Client: A tryptophan sits in a greasy helical stretch of my target, an NlpC/P60 domain-containing protein from Photobacterium galatheae. What suits such a surface?

The target sequence: MKLQLTRRLKRCLSKVLSVYPDGCDMSASEQGFMHNHAFVVLFCAEVEMVKIKWALFFCFRQKWLKVFPLAAVLILAGCSSKPETNDEPVEKTLATQTSSQIPSSIAIQPPPPSFMTVYQSWKGTPYRLGGTTRSGIDCSAFVQLTYSEVYKRMLPRTTSEQSRIGKPVPLSLAKKGDLIFFRTGRTLRHVGIYMGNNAFLHASTSQGVVVSSLDIPYWRRAFWQVRRLQ

My starting minibinder: NEEERERREMIRILEDVKDTLEEMYEEARDMFYSIKRVLREHPGISGSIRSALESQLRFLKHFMEVVREAVDEVQEMIDELRNQ

Co-folded model of the target and the binder:
Amino acid sequence: MKLQLTRRLKRCLSKVLSVYPDGCDMSASEQGFMHNHAFVVLFCAEVEMVKIKWALFFCFRQKWLKVFPLAAVLILAGCSSKPETNDEPVEKTLATQTSSQIPSSIAIQPPPPSFMTVYQSWKGTPYRLGGTTRSGIDCSAFVQLTYSEVYKRMLPRTTSEQSRIGKPVPLSLAKKGDLIFFRTGRTLRHVGIYMGNNAFLHASTSQGVVVSSLDIPYWRRAFWQVRRLQ
Amino acid sequence: NEEERERREMIRILEDVKDTLEEMYEEARDMFYSIKRVLREHPGISGSIRSALESQLRFLKHFMEVVREAVDEVQEMIDELRNQ
Repeated sequence: MKLQLTRRLKRCLSKVLSVYPDGCDMSASEQGFMHNHAFVVLFCAEVEMVKIKWALFFCFRQKWLKVFPLAAVLILAGCSSKPETNDEPVEKTLATQTSSQIPSSIAIQPPPPSFMTVYQSWKGTPYRLGGTTRSGIDCSAFVQLTYSEVYKRMLPRTTSEQSRIGKPVPLSLAKKGDLIFFRTGRTLRHVGIYMGNNAFLHASTSQGVVVSSLDIPYWRRAFWQVRRLQ
Repeated sequence: NEEERERREMIRILEDVKDTLEEMYEEARDMFYSIKRVLREHPGISGSIRSALESQLRFLKHFMEVVREAVDEVQEMIDELRNQ
């Protein structure tokens, strides 16, 4: 079991590493160094997971900077807190979901949905990294969708951008509709919508779309900040 | 017992790998949207620069798809271990 699982994992990670172009305009010594490190780390993956994490980060960052020099320069020069809202994500998903909801039978204009109405419509939807649909949705896409449905307001697509809008509010003063953020990994962040009474609505990585409680120690320890948009 | 201890240790290892892949996905997505913002806010960019940025968007989309599939496969490994 352990050897077979290790081989399956190694094949999975090799697919990720194979996406990187081999033909970057780098010296032969730099190319050889990068390939040798990735190869050694993949072989050592059976023994030391910390080395796998570090090599994936190292290979990702080094190849990234070498493959995209123009993008890196423009992003550094143009990196701003200006909102990059509404470009790709939930608009097409919302349109699809809206058209999949009973569009013709609802002749009378329904009232704007509440947060609880959106929850009831979406509960049980599984979590999927980068997802925007009923077959899988991530935390920031679900927040974006929910704010669009309830407030007709378009939020940025990513948790990183959502964490920088509005104004910070102490948790003790949080109210329904505020964005609540968590630290769920070294650089991983998570977002939900505060519902009052220490409850928040989110797409949980383990449970999908759900209402969770800050009274649970995991979420209390992971807590980062609250942001008010209204 | 020893088998259950080994299973829990393997799950922790796979969760660490999944977290790393998710971090890689998030960084690629942030860059994807940053490039899209540059293209939207600077319509005067044209010629080879615009073409290079659009090529980078296609690569980032492909990279994110491959990484997401890896995340899904690692999660399946975790689920299989938890169901034993």

Consultant: That is target Trp64, and your binder's two helices lie against it. Every structure and binding effect here comes from computer models, not measurement. Swaps are in the binder, and each variant is compared with the reference, the best design so far.

Client: Binder Tyr33 rests on target Arg157 and Thr158, and Gln56 on target Phe68. Would you expect Tyr33Lys with Gln56Phe to loosen the hold?

Consultant: Yes, the predicted hold loosens, and no reliable pose emerges. Lysine may be repelled by Arg157, but either swap could be responsible.

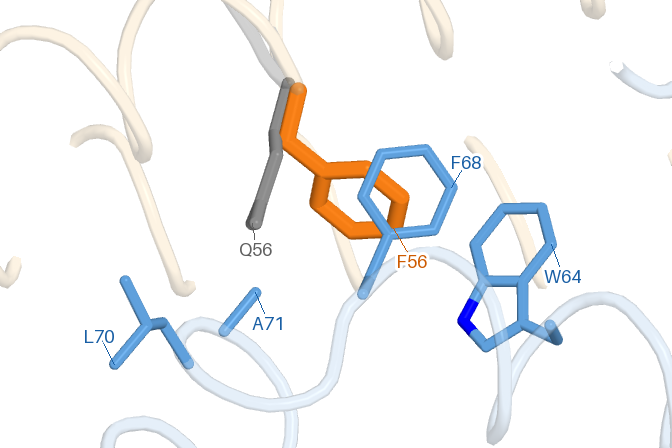
Gln56Phe laid onto the earlier pose near target Trp64 and Phe68, with the old side chain gray, the new one orange and target residues blue. The close-ups each come from a single predicted structure, whose polar contacts are dashed; the text goes by what most predictions agree on, which may be fewer bonds.

Client: Classify Lys36Arg with Gln56Met. Lys36 has no steady partner, and Gln56 touches target Phe68.

Consultant: Predicted binding increases, making this the reference. Arg36 forms a salt bridge with target Asp87, and Met56 reaches target Trp64 as well as Phe68. Flexible, nonpolar methionine plausibly suits those rings, though both swaps may contribute.

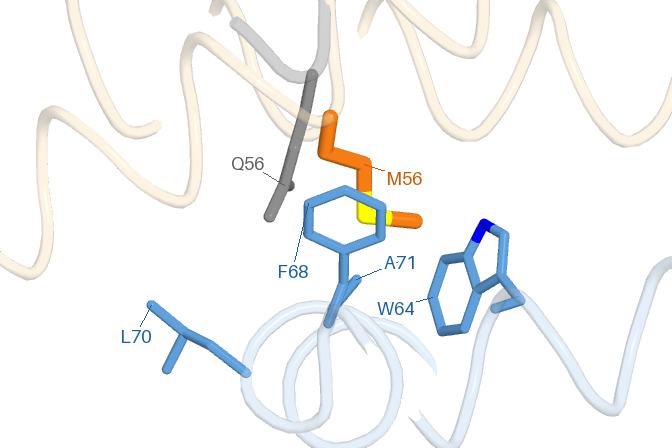
Gln56Met beside target Trp64 and Phe68.

Client: How's binding affected by Leu21Glu with Arg29Ile? Leu21 touches target Leu13, while Arg29 pairs with target Asp138 near Arg157 and Thr158.

Consultant: Very negatively, in a prediction with no dependable pose. Charge beside a leucine could cost something, as could isoleucine in a polar patch.

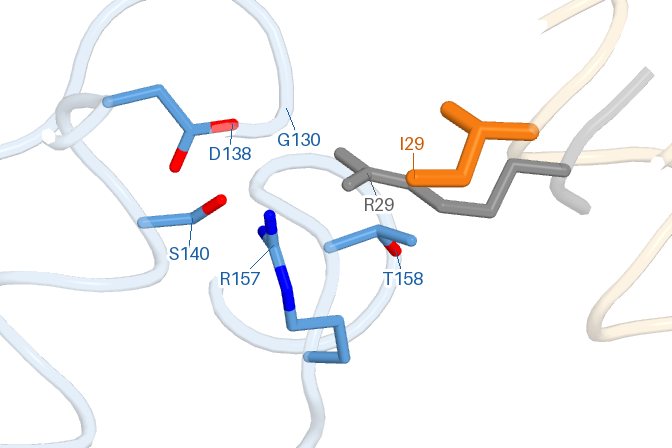
Arg29Ile near target Asp138, Arg157 and Thr158.

Client: Would Leu21Tyr with Arg37Lys loosen it? Leu21 sits on target Leu13, and Arg37 grazes target Lys82, Glu84 and Glu161.

Consultant: Yes, the predicted hold is far looser, and the placement uncertain. Arg37Lys keeps its charge, so I suspect tyrosine's bulk, without proof.

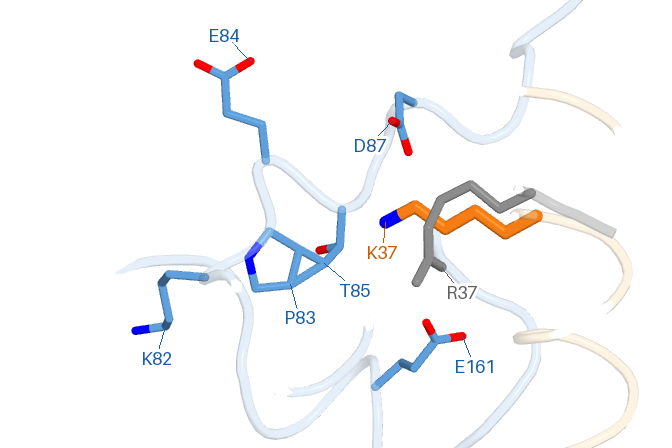
Arg37Lys near target Lys82, Glu84 and Glu161.

Client: Classify Ile35Asn with Arg37Asp. Ile35 brushes target Ala71, and Arg37 has those same light contacts.

Consultant: Predicted binding decreases. Asn35 skims target Trp64, and Asp37 target Ser81 and Lys82. Lost hydrophobic surface or a new acid near target glutamates might explain it.

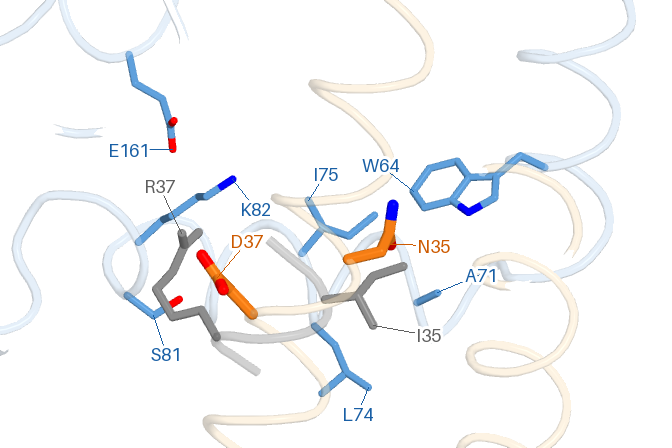
Ile35Asn and Arg37Asp with target Trp64, Ala71, Lys82 and Glu161.

Client: What about Glu3Gln with Tyr25Met? Glu3 has no regular contact, and Tyr25 lies on target Leu129 and Gly130.

Consultant: Predicted binding falls sharply, with no trustworthy pose. A flat ring can lie close over glycine, so losing tyrosine is the likelier cause.

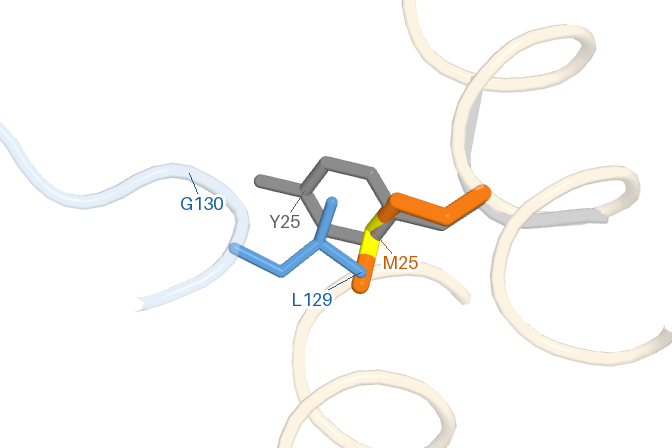
Tyr25Met laid onto the earlier pose by target Leu129 and Gly130.

Client: Met56 contacts target Trp64 and Phe68, and Leu60 just reaches that tryptophan. Would Met56Gln with Leu60Tyr loosen the hold?

Consultant: Yes, greatly, and the model cannot place the binder reliably. Undoing the methionine may cost packing, and tyrosine may crowd the aromatic patch.

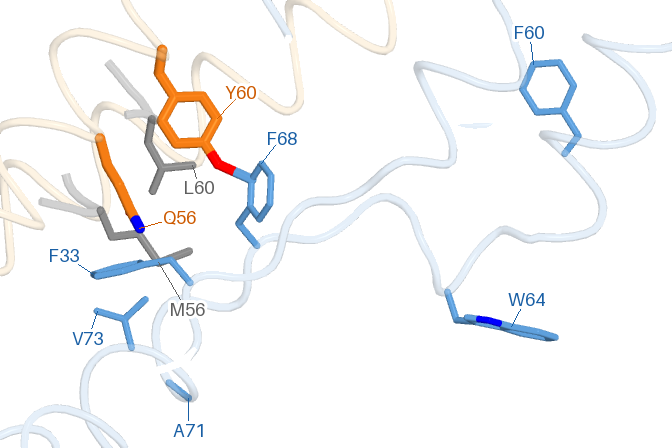
Met56Gln and Leu60Tyr near target Phe60, Trp64 and Phe68.

Client: Classify Arg29Gln with Asp72Glu. Arg29 lies by target Asp138, Arg157 and Thr158, and Asp72 pairs with target Arg128.

Consultant: Predicted binding increases, and both swaps enter the reference. Gln29 gives up the salt bridge but keeps Thr158, while Glu72 still pairs with Arg128. Staying polar without repelling Arg157 may help, as may glutamate's longer reach.

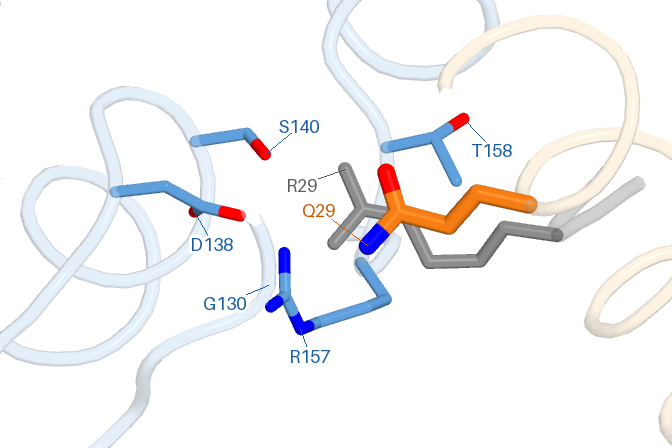
Arg29Gln near target Asp138, Arg157 and Thr158.

Client: How's binding affected by Asp19Met with Met24Leu? Asp19 grazes target Leu188, and Met24 rests on target Leu56.

Consultant: Positively, by prediction, so both stay. Met19 settles against target Gly185, while Leu24 only brushes Leu56. These modest changes don't clearly explain the gain.

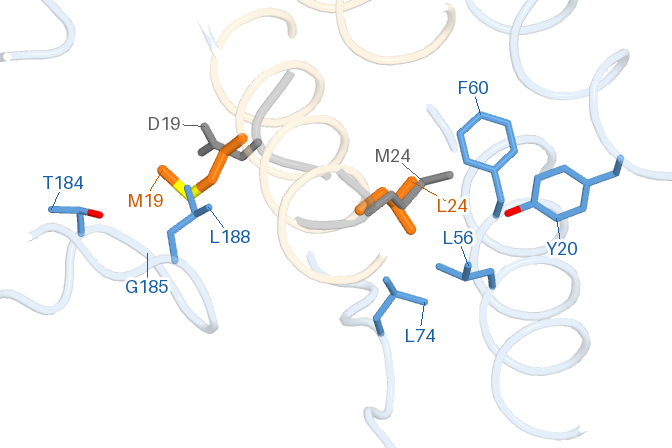
Asp19Met and Met24Leu with target Leu56, Gly185 and Leu188.

Client: Arg40 pairs with target Glu84, and Ile45 has no steady partner. Would Arg40Tyr with Ile45Leu loosen the hold?

Consultant: No, the predicted hold is about unchanged, and the reference stands. Neither new residue makes lasting contact, suggesting that salt bridge is dispensable.

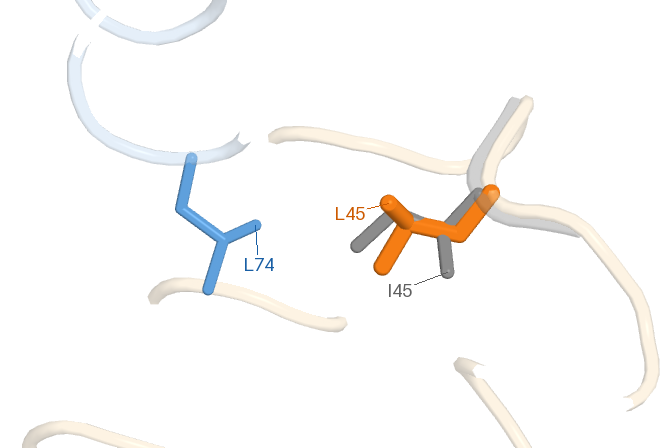
Ile45Leu near target Leu74, with the old binder laid onto the new pose.

Client: Classify Ile49Leu with Glu73Gln. Ile49 lacks steady contact, while Glu73 touches target Cys12 and pairs with Lys15.

Consultant: Essentially unchanged in the prediction, so neither stays. Leu49 finds no partner, Gln73 skims target Arg8 and Cys12, and binder Glu76 loses its bridge to Arg8. These charge pairs apparently add little.

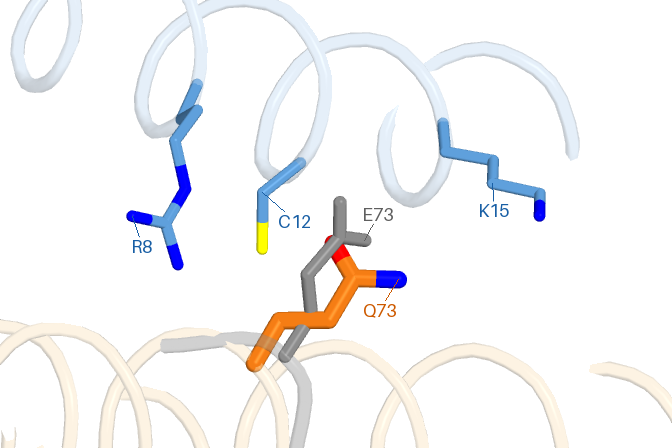
Glu73Gln near target Arg8, Cys12 and Lys15.

Client: And the effect of Thr20Gln with Glu26Gln? Thr20 now has no consistent contact, and Glu26 touches target Leu188.

Consultant: Positive in the model, giving a new reference. Gln20 reaches target Met49 and hydrogen-bonds to Lys53. Gln26 keeps Leu188 and hydrogen-bonds to target Arg189's backbone. Glutamine's length and its amide, both donor and acceptor, plausibly suit these spots.

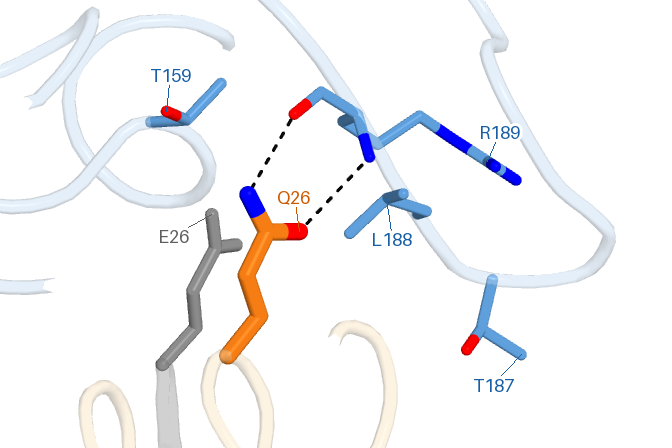
Glu26Gln beside target Leu188 and Arg189.

Client: Would Leu24Glu with Tyr25Val loosen it? Leu24 grazes target Met49, Ile52 and Leu56, and Tyr25 covers target Leu129 and Gly130.

Consultant: Yes, predicted binding drops steeply, leaving no credible pose. Removing Tyr25 again accompanies a large loss, though an acid among greasy residues could also hurt.

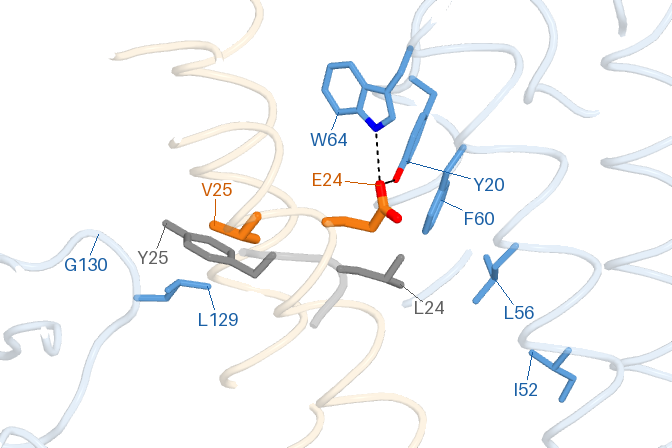
Leu24Glu and Tyr25Val near target Ile52, Leu56, Leu129 and Gly130.

Client: Classify Val17Phe with Ala70Val. Val17 touches target Leu13 and Met49, and Ala70 brushes target Cys12 and Val16.

Consultant: About unchanged by prediction, so the reference stays. Phe17 meets target Leu9 and Leu13, and Val70 meets target Cys12, Lys15 and Val16. The pose shifts and other hydrophobic contacts disappear, perhaps cancelling any gain.

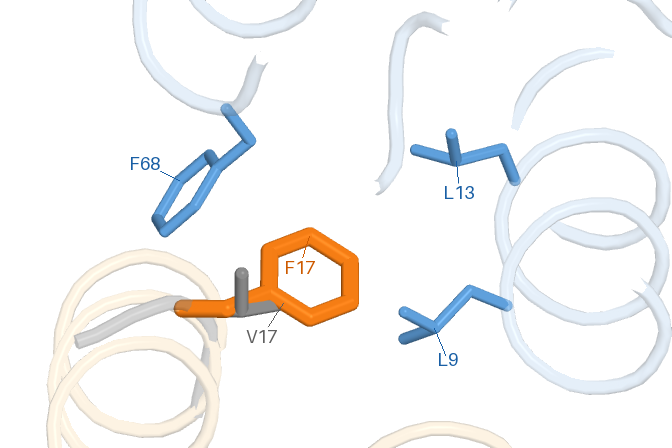
Val17Phe near target Leu9 and Leu13, with the old binder laid onto the new pose.

Client: How's binding affected by Glu6Ser with Glu80Gln? Those glutamates pair with target Lys2 and Arg8, respectively.

Consultant: It isn't, really, in the model, and neither is kept. Hydrogen bonds to the same partners replace both salt bridges and seem to suffice.

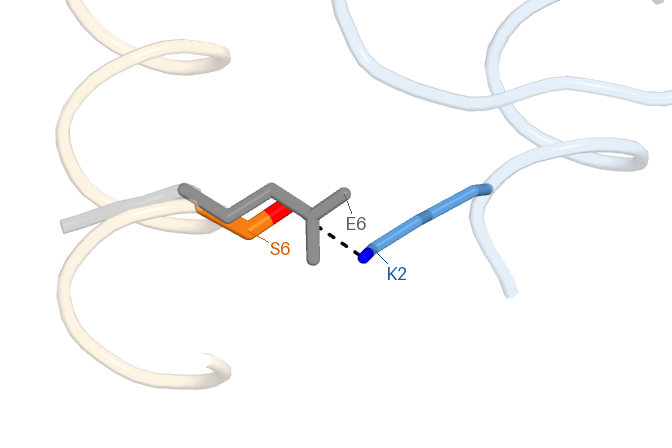
Glu6Ser beside target Lys2.

Client: Gln20 contacts target Met49 and Lys53, and Leu21 target Leu13 and Met49. Would Gln20Tyr with Leu21Asp loosen the hold?

Consultant: No, the predicted hold is much the same, and the reference stands. The pose shifts, and neither new residue keeps steady contact. The contacts don't explain this tolerance, but it cautions against blaming position 21 alone for the earlier losses.

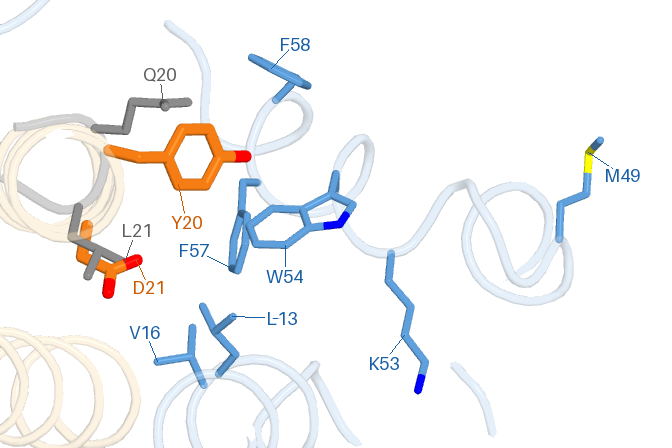
Gln20Tyr and Leu21Asp near target Leu13, Met49 and Lys53.

Client: Classify Glu23Met with Glu72Gln. Glu23 touches target Leu188 and hydrogen-bonds to the backbone of Arg186 and Thr187. Glu72 pairs with target Arg128.

Consultant: Predicted binding decreases. Met23 lies against Arg186 and Leu188 without those hydrogen bonds, and Gln72 only grazes Arg128. Either lost interaction could account for it.

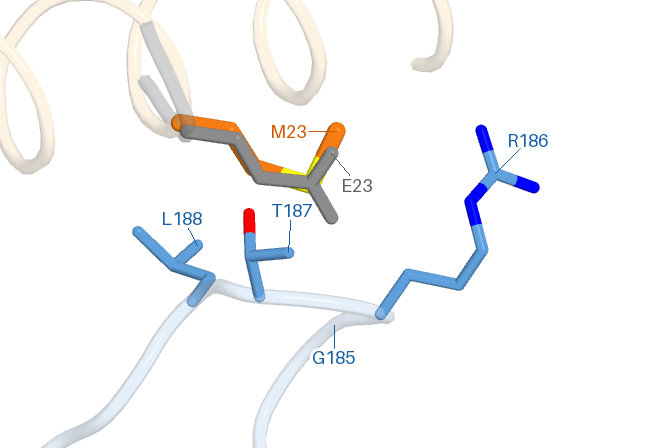
Glu23Met beside target Arg186, Thr187 and Leu188.

Client: Which design comes out best?

Consultant: The reference carrying Asp19Met, Thr20Gln, Met24Leu, Glu26Gln, Arg29Gln, Lys36Arg, Gln56Met and Asp72Glu. Its predicted binding is far better than the start's, with a confidently modelled interface.

Its sequence: NEEERERREMIRILEDVKMQLEELYQEAQDMFYSIRRVLREHPGISGSIRSALESMLRFLKHFMEVVREAVEEVQEMIDELRNQ

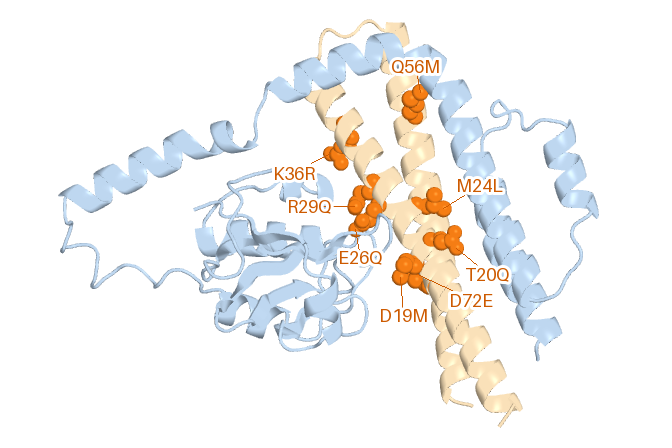
The whole final complex, with the target pale blue, the binder pale orange and changed side chains as orange spheres.

Client: So what does this target want?

Consultant: The predictions favor nonpolar side chains along its helices: binder Met10, Leu14, Val17 and Met77 over target Leu5, Leu9 and Leu13, and binder Ile35, Met56 and Leu60 around target Phe60 and Trp64. On the target's loops, they favor binder Tyr25 over Leu129 and Gly130, binder Tyr33 against Arg157, and an acid at binder position 72 facing Arg128. Binder Glu23 and glutamines at 20, 26 and 29 supply polar contacts.

Because swaps come in pairs, individual credit is uncertain. Still, the predictions argue against removing Tyr25, stripping the acids from binder positions 23 and 72 together, putting positive charge near target Arg157, or adding bulky rings beside Trp64. Salt bridges to target Lys2, Arg8 and Lys15 look negotiable.